A glutamine on a helix of the target, a PdaC deacetylase domain-containing protein from Flammeovirgaceae, reached out to the very backbone of our starting binder. Beside it lay a stretch of nonpolar and aromatic side chains, with lysines along the rim.

Here is the target: MKLFSLLYFVVVLFNPFSGSSPTLPENNISIIKRGFNKNYPQLSYQLNISYPEILDENHEKHYELNLAVQKIMSAAITDFQGKLQKKGNASNFGYSYLNLDYNICRQYHGVLSVKFEKRTFYSGSGLKNPIDLSKTINYDVSRNRFIYIGDLFKPEVDYSKDLINYINSKYGCKFESPAVLNNFCIESTDLVIIIDDSEKNQNNKNVCENEIRIPWIDIEDILDEDNVGYKFLKGIKK

And here is the starting minibinder, 81 residues long: DLFEDFFFFLSPHFIEEFVDLQPLFQQLQKTGDEDDIKEFKEKFEKFKDFLEKNPNGDEEEKKKYFEELKELLEKLLERDN

Structure prediction before any mutation:
Amino acid sequence: MKLFSLLYFVVVLFNPFSGSSPTLPENNISIIKRGFNKNYPQLSYQLNISYPEILDENHEKHYELNLAVQKIMSAAITDFQGKLQKKGNASNFGYSYLNLDYNICRQYHGVLSVKFEKRTFYSGSGLKNPIDLSKTINYDVSRNRFIYIGDLFKPEVDYSKDLINYINSKYGCKFESPAVLNNFCIESTDLVIIIDDSEKNQNNKNVCENEIRIPWIDIEDILDEDNVGYKFLKGIKK
Amino acid sequence: DLFEDFFFFLSPHFIEEFVDLQPLFQQLQKTGDEDDIKEFKEKFEKFKDFLEKNPNGDEEEKKKYFEELKELLEKLLERDN
């Protein structure tokens, strides 16, 4: 019994097929959660950072995706440390902080959709803390290119007008610029438009949600059936 | 302003190591003399120029530059205390 268990353990450890499986339906990326925490007591602030390290099918760093992650992290840290420096000493009674984390919105059929969530707190600043800001990455892995909101829709359709009207009508928002549509998640049943606190400040009097969910079924007729945006409707009946 | 855009040239792993430079420099700005602050700024600008010219440069060379900058900051801070 123990000898059989040891032999099984050795076979599992030296599996000759531990590389990529030939039965995978397509070349996939891998995502490893990385992060760090920094504490600067003399300056009364901390950084709490989580980010995805994205590997290609050869287990090497995916250049374009990791560059996009690098830009998001760099902007978050630079903006936070810069604002702290401008305000001078932090509060004597509390820490300021930057929290950066992410969630996978979807990783399915060659589409990667990731939402980064930045939360900042500036102790003793008089600002409305905490301050939330989200950034997204939407990527067509098979074509090695980013997915922009317009890529989801038929080229002859004025998607921005249709989506803005939907958002304003259903959620009581008063957006006029299509720029609010640029920050989105691709989820299994919904297109999710992400509204930052800065956008809500311009529309302070209404109850506009931070995340606006547009079921794919509600906009199915304007979606580009031949594009990446159509692929994730597979499995939605009718 | 000195650290504006600096982290954009660093892989995420090196951002973790390099992020300490900003708070160390902030301490030097508060306690150091102007010659020490200028010495660090000049060396840091040379490093930024190196990074901009070598976006896909050798990671070991970037790490060596970082260690030199960190050691310089720590030396200047110790001298000004």

Every structure and binding outcome here was predicted by computer, and none was measured.

That glutamine, Q70, hydrogen-bonded to the binder's backbone at F8 and L10. The binder's second helix then ran across the site, setting P12 against target Y51, I15 against M73, and D20 against K38. This design was our first lead.

With E16D, V19E and P23A, the binder's predicted hold on the target loosened drastically. These positions had rested on target F36, K38, L47 and Y40, and the mutant could not be placed reliably. Putting a charge beside nonpolar L47 may have been costly, but there were no trustworthy new contacts to check.

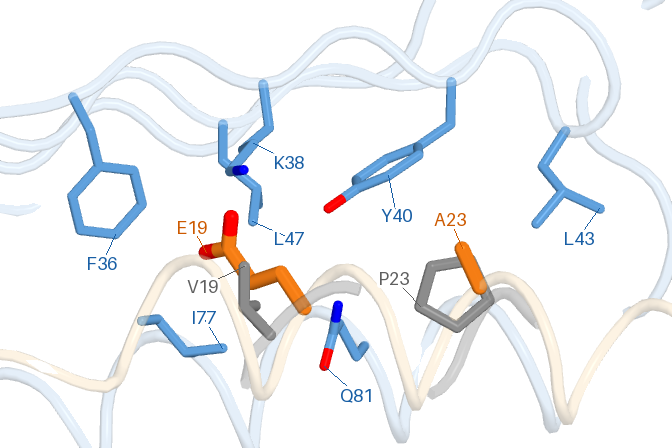
V19E and P23A, overlaid on the earlier pose near target K38, Y40 and L47, with old side chains gray, new ones orange and target residues blue. Only one of the repeated predictions is pictured each time, with dashes for its possible hydrogen bonds; only those that persist from model to model count as bonds in the text.

The F8N, I15L and E16I mutations compromised predicted affinity. Binder F8 had lain across target K71, S74 and A75, whereas asparagine only grazed them and lost its backbone hydrogen bonds. Binder L15 added target I77 and I16 stayed on F36, apparently without making up the difference.

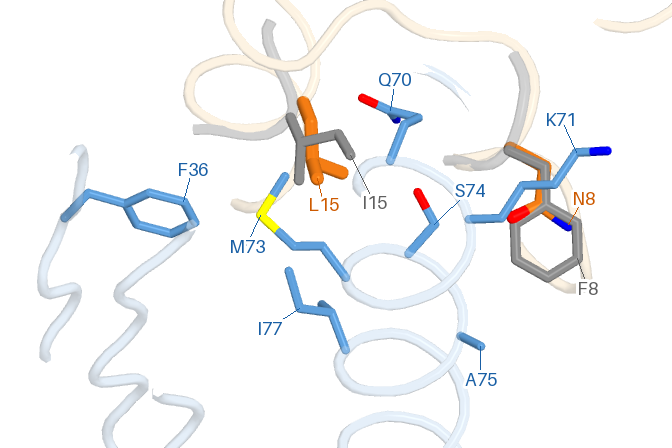
F8N and I15L, with target K71, M73, S74 and I77.

F9Y, S11H and E16F, when placed in the current lead, shifted computed binding very unfavorably. Binder F9 and S11 had only brushed target Q70, while E16 had leaned on F36. No dependable arrangement emerged, so the cause remained open.

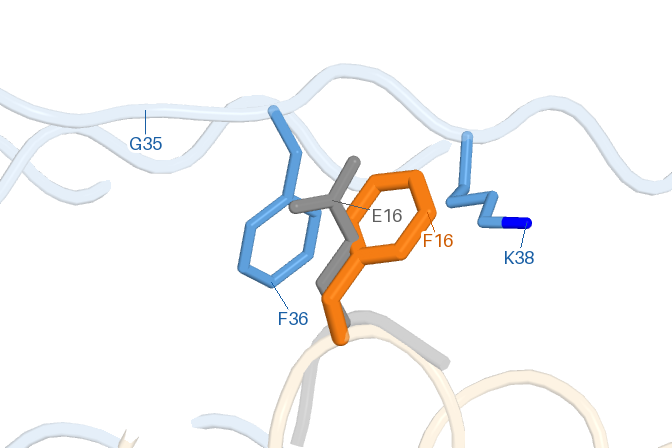
E16F beside target F36 and K38.

After D5E, L10T and P12M, the modelled binder held on more loosely than the current lead did. Methionine added target V69, T10 kept its backbone bond to Q70, and position 5 stayed off the target. However, binder F7 left target I77 and the first helix's backbone bonds rearranged, which may have outweighed the extra packing.

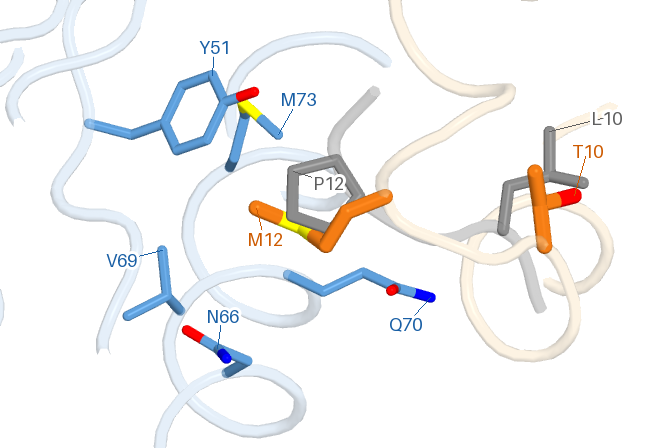
P12M and L10T, with target Y51, V69, Q70 and M73.

With F7M, F8I and V19N, affinity was expected to fall steeply. The two phenylalanines had covered the target helix around S74, and V19 had touched target K38 and L47. All that packing was put at risk together, and no credible complex remained to tell us which change mattered.

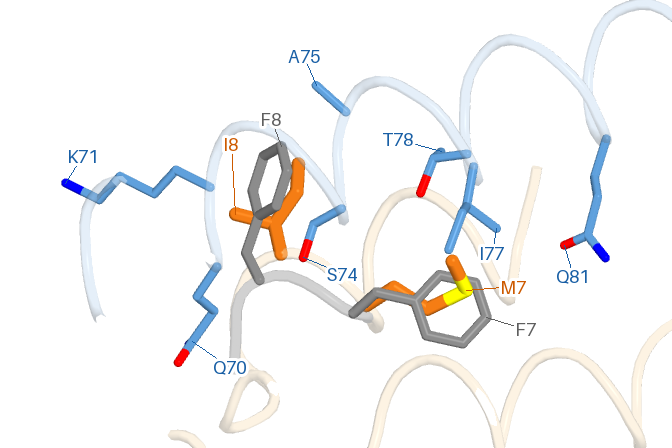
F8I and F7M, overlaid on the earlier pose near target K71, S74 and I77.

With H13E, the predicted hold tightened. Histidine had hardly reached target Y51, but glutamate formed a salt bridge with target K61. It also came near the target's negatively charged E53, so the attraction seemingly outweighed the repulsion. This design became the current lead.

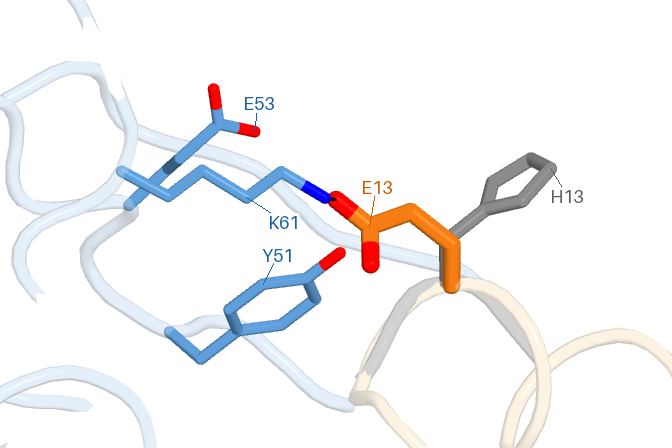
H13E among target Y51, E53 and K61.

The D1N, F8D and P23A mutations largely spared predicted affinity. Aspartate gave up the ring's packing on target K71, but kept the backbone bond to Q70 and hydrogen-bonded to S74, perhaps a fair exchange. Binder A23 still met target Y40, and N1 remained peripheral. The lead did not change.

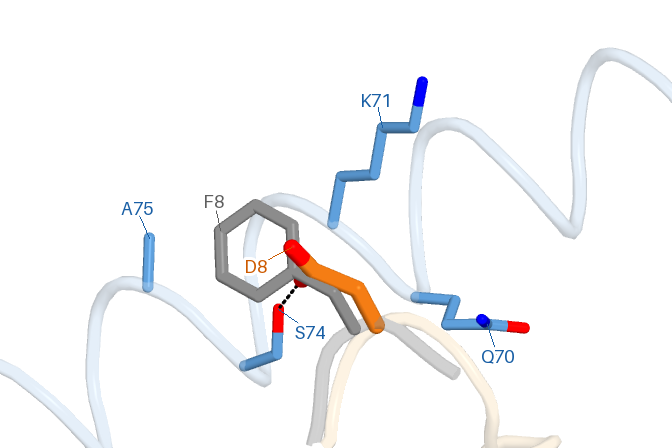
F8D beside target Q70, K71 and S74.

E4D, P12L and P23A, introduced into the current lead, shifted computed binding favorably. Leucine kept proline's contacts with target Y51, Q70 and M73 and extended to N66 and V69, plausibly filling this partly nonpolar patch better. Binder E16 also gained a salt bridge to target K38, while D4 made no lasting contact and A23 stayed on Y40. All three mutations were carried forward, their shares of the gain unresolved.

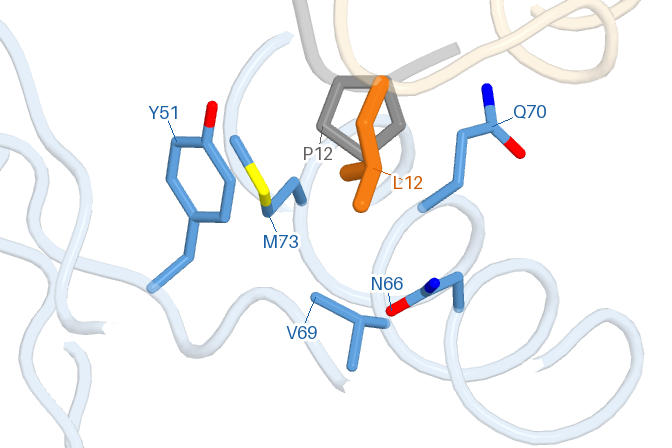
P12L among target Y51, N66, V69, Q70 and M73.

After K30R, the modelled binder held on about as tightly as the current lead. Lysine's hydrogen bond to the backbone of target Q42 gave way to arginine lying against L43. One long, positive side chain apparently served as well as the other, and lysine stayed.

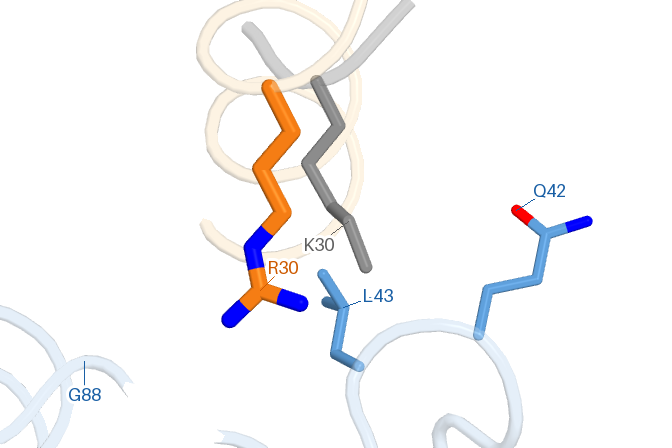
K30R near target Q42 and L43.

With L12S, E16D and Q26L, affinity was expected to decrease. Serine found hydrogen bonds to target E53 and K61 but surrendered leucine's packing, probably a poor trade. Binder D16 kept the bridge to target K38 while leaving F36, and L26 could not reproduce glutamine's hydrogen bonds to target Y45 and Q81.

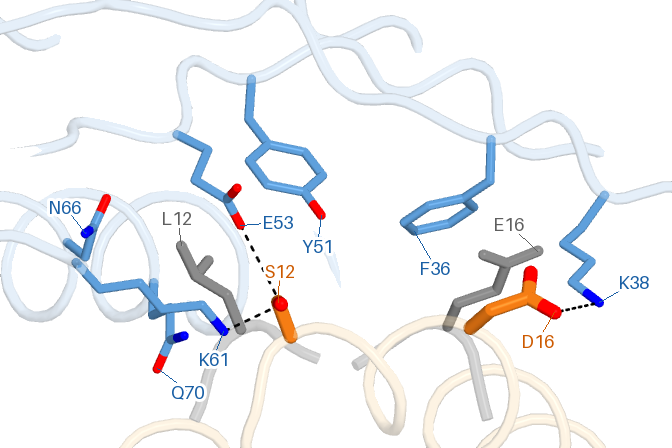
L12S and E16D, with target F36, K38, E53 and K61.

With F9N, the predicted hold was essentially unchanged. Phenylalanine had made no lasting contact and asparagine merely skimmed target Q70, so there was presumably little to lose. The lead kept F9.

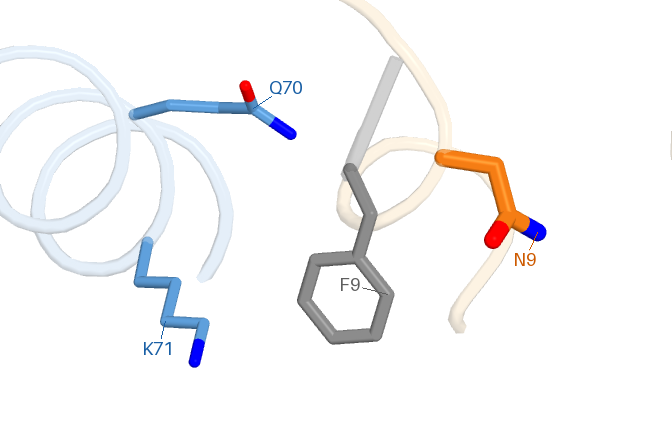
F9N near target Q70 and K71.

The I15F, F18A and Q27E mutations greatly boosted predicted affinity. Isoleucine had touched target F36 and M73; the broader ring kept both and spread to Q70, S74 and I77. Binder F7 and V19 also gained backbone bonds to target S74 and Y40. Position 18 stayed off the interface and position 27 stayed on target L43, making F15 the likeliest contributor, though it was never tried alone. All three entered the current lead.

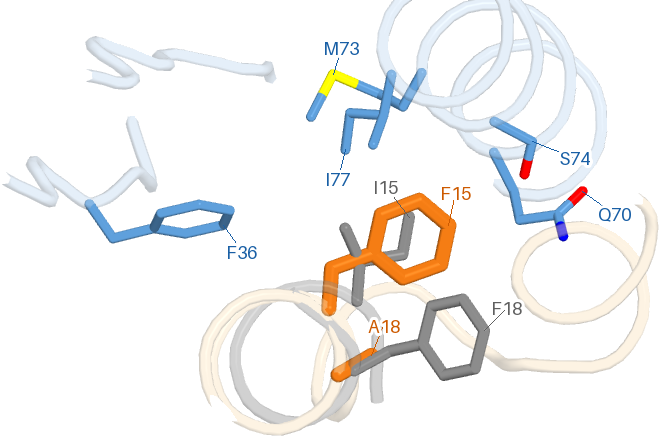
I15F and F18A, with target F36, M73, S74 and I77.

F8T, D20W and K30Q, placed in that lead, shifted computed binding sharply for the worse. Binder D20 had paired with target K38 and hydrogen-bonded to Y40, and bulky tryptophan did neither. Binder Q30 lost the bond to target Q42, while T8 kept its backbone bond but shed its packing. The lost polar anchors probably accounted for part of the fall.

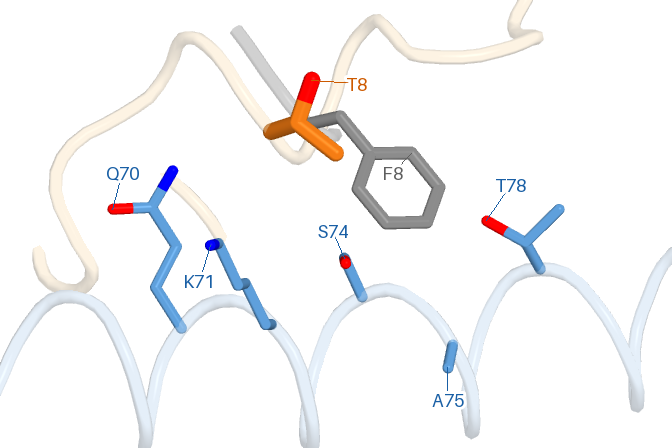
F8T beside target Q70, S74 and A75.

After F8N, L12Q and Q22L, the modelled binder held on far more loosely than the current lead. Polar glutamine abandoned leucine's seat on target Y51, V69 and M73, and N8 lost the backbone bond to Q70. Binder L22 still lay on target Q81, which suggested trouble mainly around positions 8 and 12.

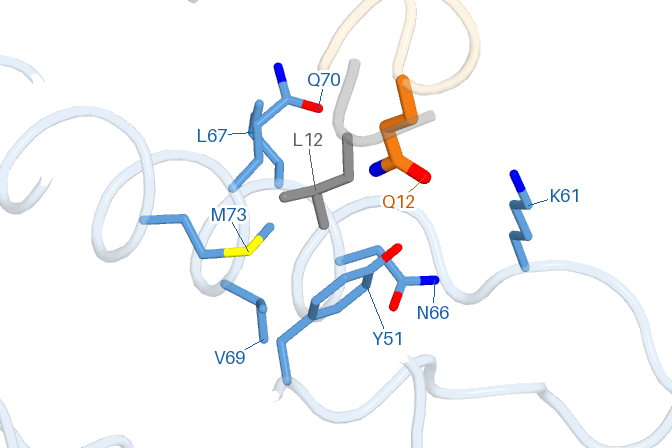
L12Q among target Y51, K61, N66 and Q70.

With E16Q, Q22L and K30V, affinity was expected to drop heavily. The salt bridge to target K38 became a hydrogen bond, valine lost lysine's link to target Q42, and L22 stayed on Q81. The contacts changed modestly for so large a fall, so weaker electrostatic attraction was only a tentative explanation.

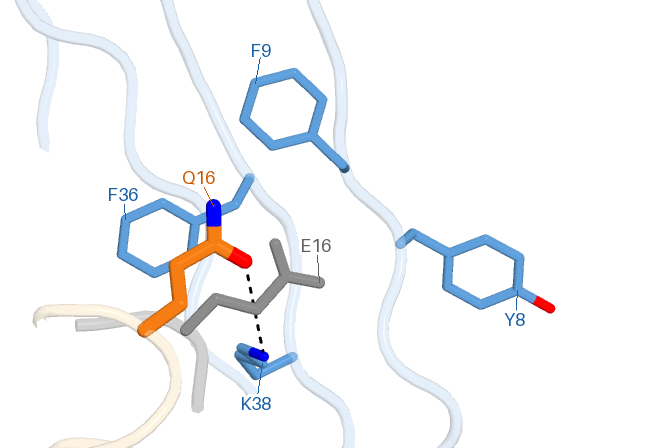
E16Q beside target F36 and K38.

With F8L, the predicted hold remained much the same. Leucine preserved the backbone bond to target Q70 and the packing on S74, exchanging A75 for K71. An aromatic ring seemed dispensable here, although the lead retained it.

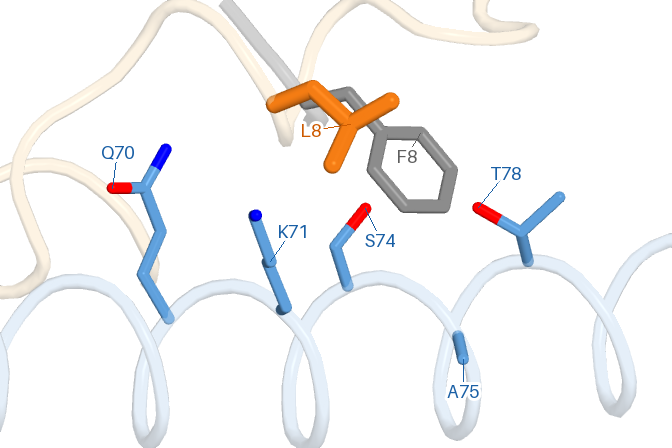
F8L beside target Q70, K71, S74 and A75.

The F8Y, L12V and D20S mutations compromised computed affinity. Tyrosine lost target A75, the shorter valine no longer reached V69, and serine gave up aspartate's bonds to K38 and Y40. Any of these losses could have contributed.

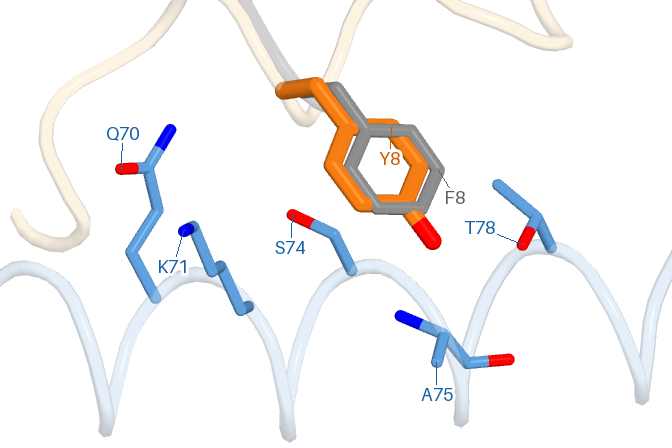
F8Y beside target Q70, S74 and A75.

F9Y, L12F and E16F, when placed in the current lead, moved predicted binding far in the unfavorable direction. Binder F12 missed target V69, and F16 reached Y51 and M73 at the price of the K38 salt bridge, while Y9 stayed clear of the target. Binder F7 and F8 also lost backbone bonds, as though the added rings had crowded the first helix out of position.

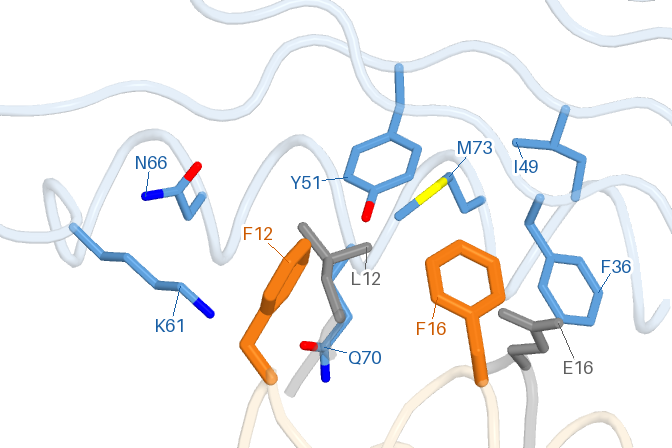
L12F and E16F, with target F36, Y51, Q70 and M73.

The best design overall therefore carried E4D, P12L, H13E, I15F, F18A, P23A and Q27E. It was predicted to bind far better than the start, with a confidently modelled interface.

Here is its sequence: DLFDDFFFFLSLEFFEEAVDLQALFQELQKTGDEDDIKEFKEKFEKFKDFLEKNPNGDEEEKKKYFEELKELLEKLLERDN

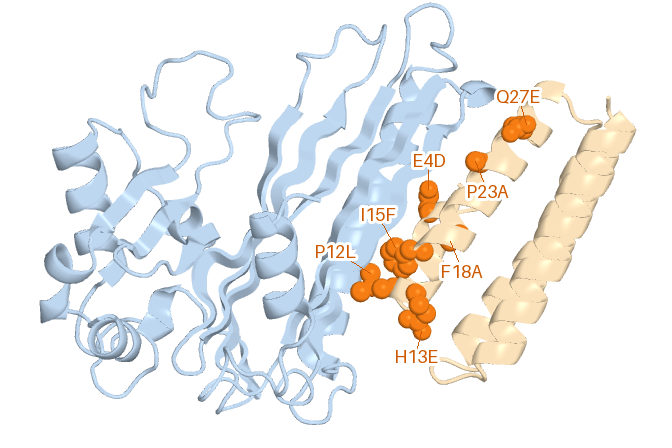
The whole final complex, with the target pale blue, the binder pale orange and the side chains that differ from the start as orange spheres.

So what did this target want? The predictions favored a nonpolar core on the binder's second helix: leucine at 12 against target Y51, V69 and M73, phenylalanine at 15 spanning F36 to I77, and valine at 19 by L47. Around it they favored acids, with binder E13 facing target K61, and E16 and D20 facing K38. Farther along, they favored a hydrogen-bonding glutamine at 26 for target Y45 and Q81, and a long, positive side chain at 30 near Q42.

The best models also kept binder F7 on target I77, and the backbone at 7, 8 and 10 bonded to the glutamine we began with, Q70. Binder positions 8, 9 and 23 tolerated some variety. The warnings came from combined mutations and so were less certain, but the predictions disfavored polar residues at 12 or 19, extra rings at 12 and 16, and removing the acids that met target K38.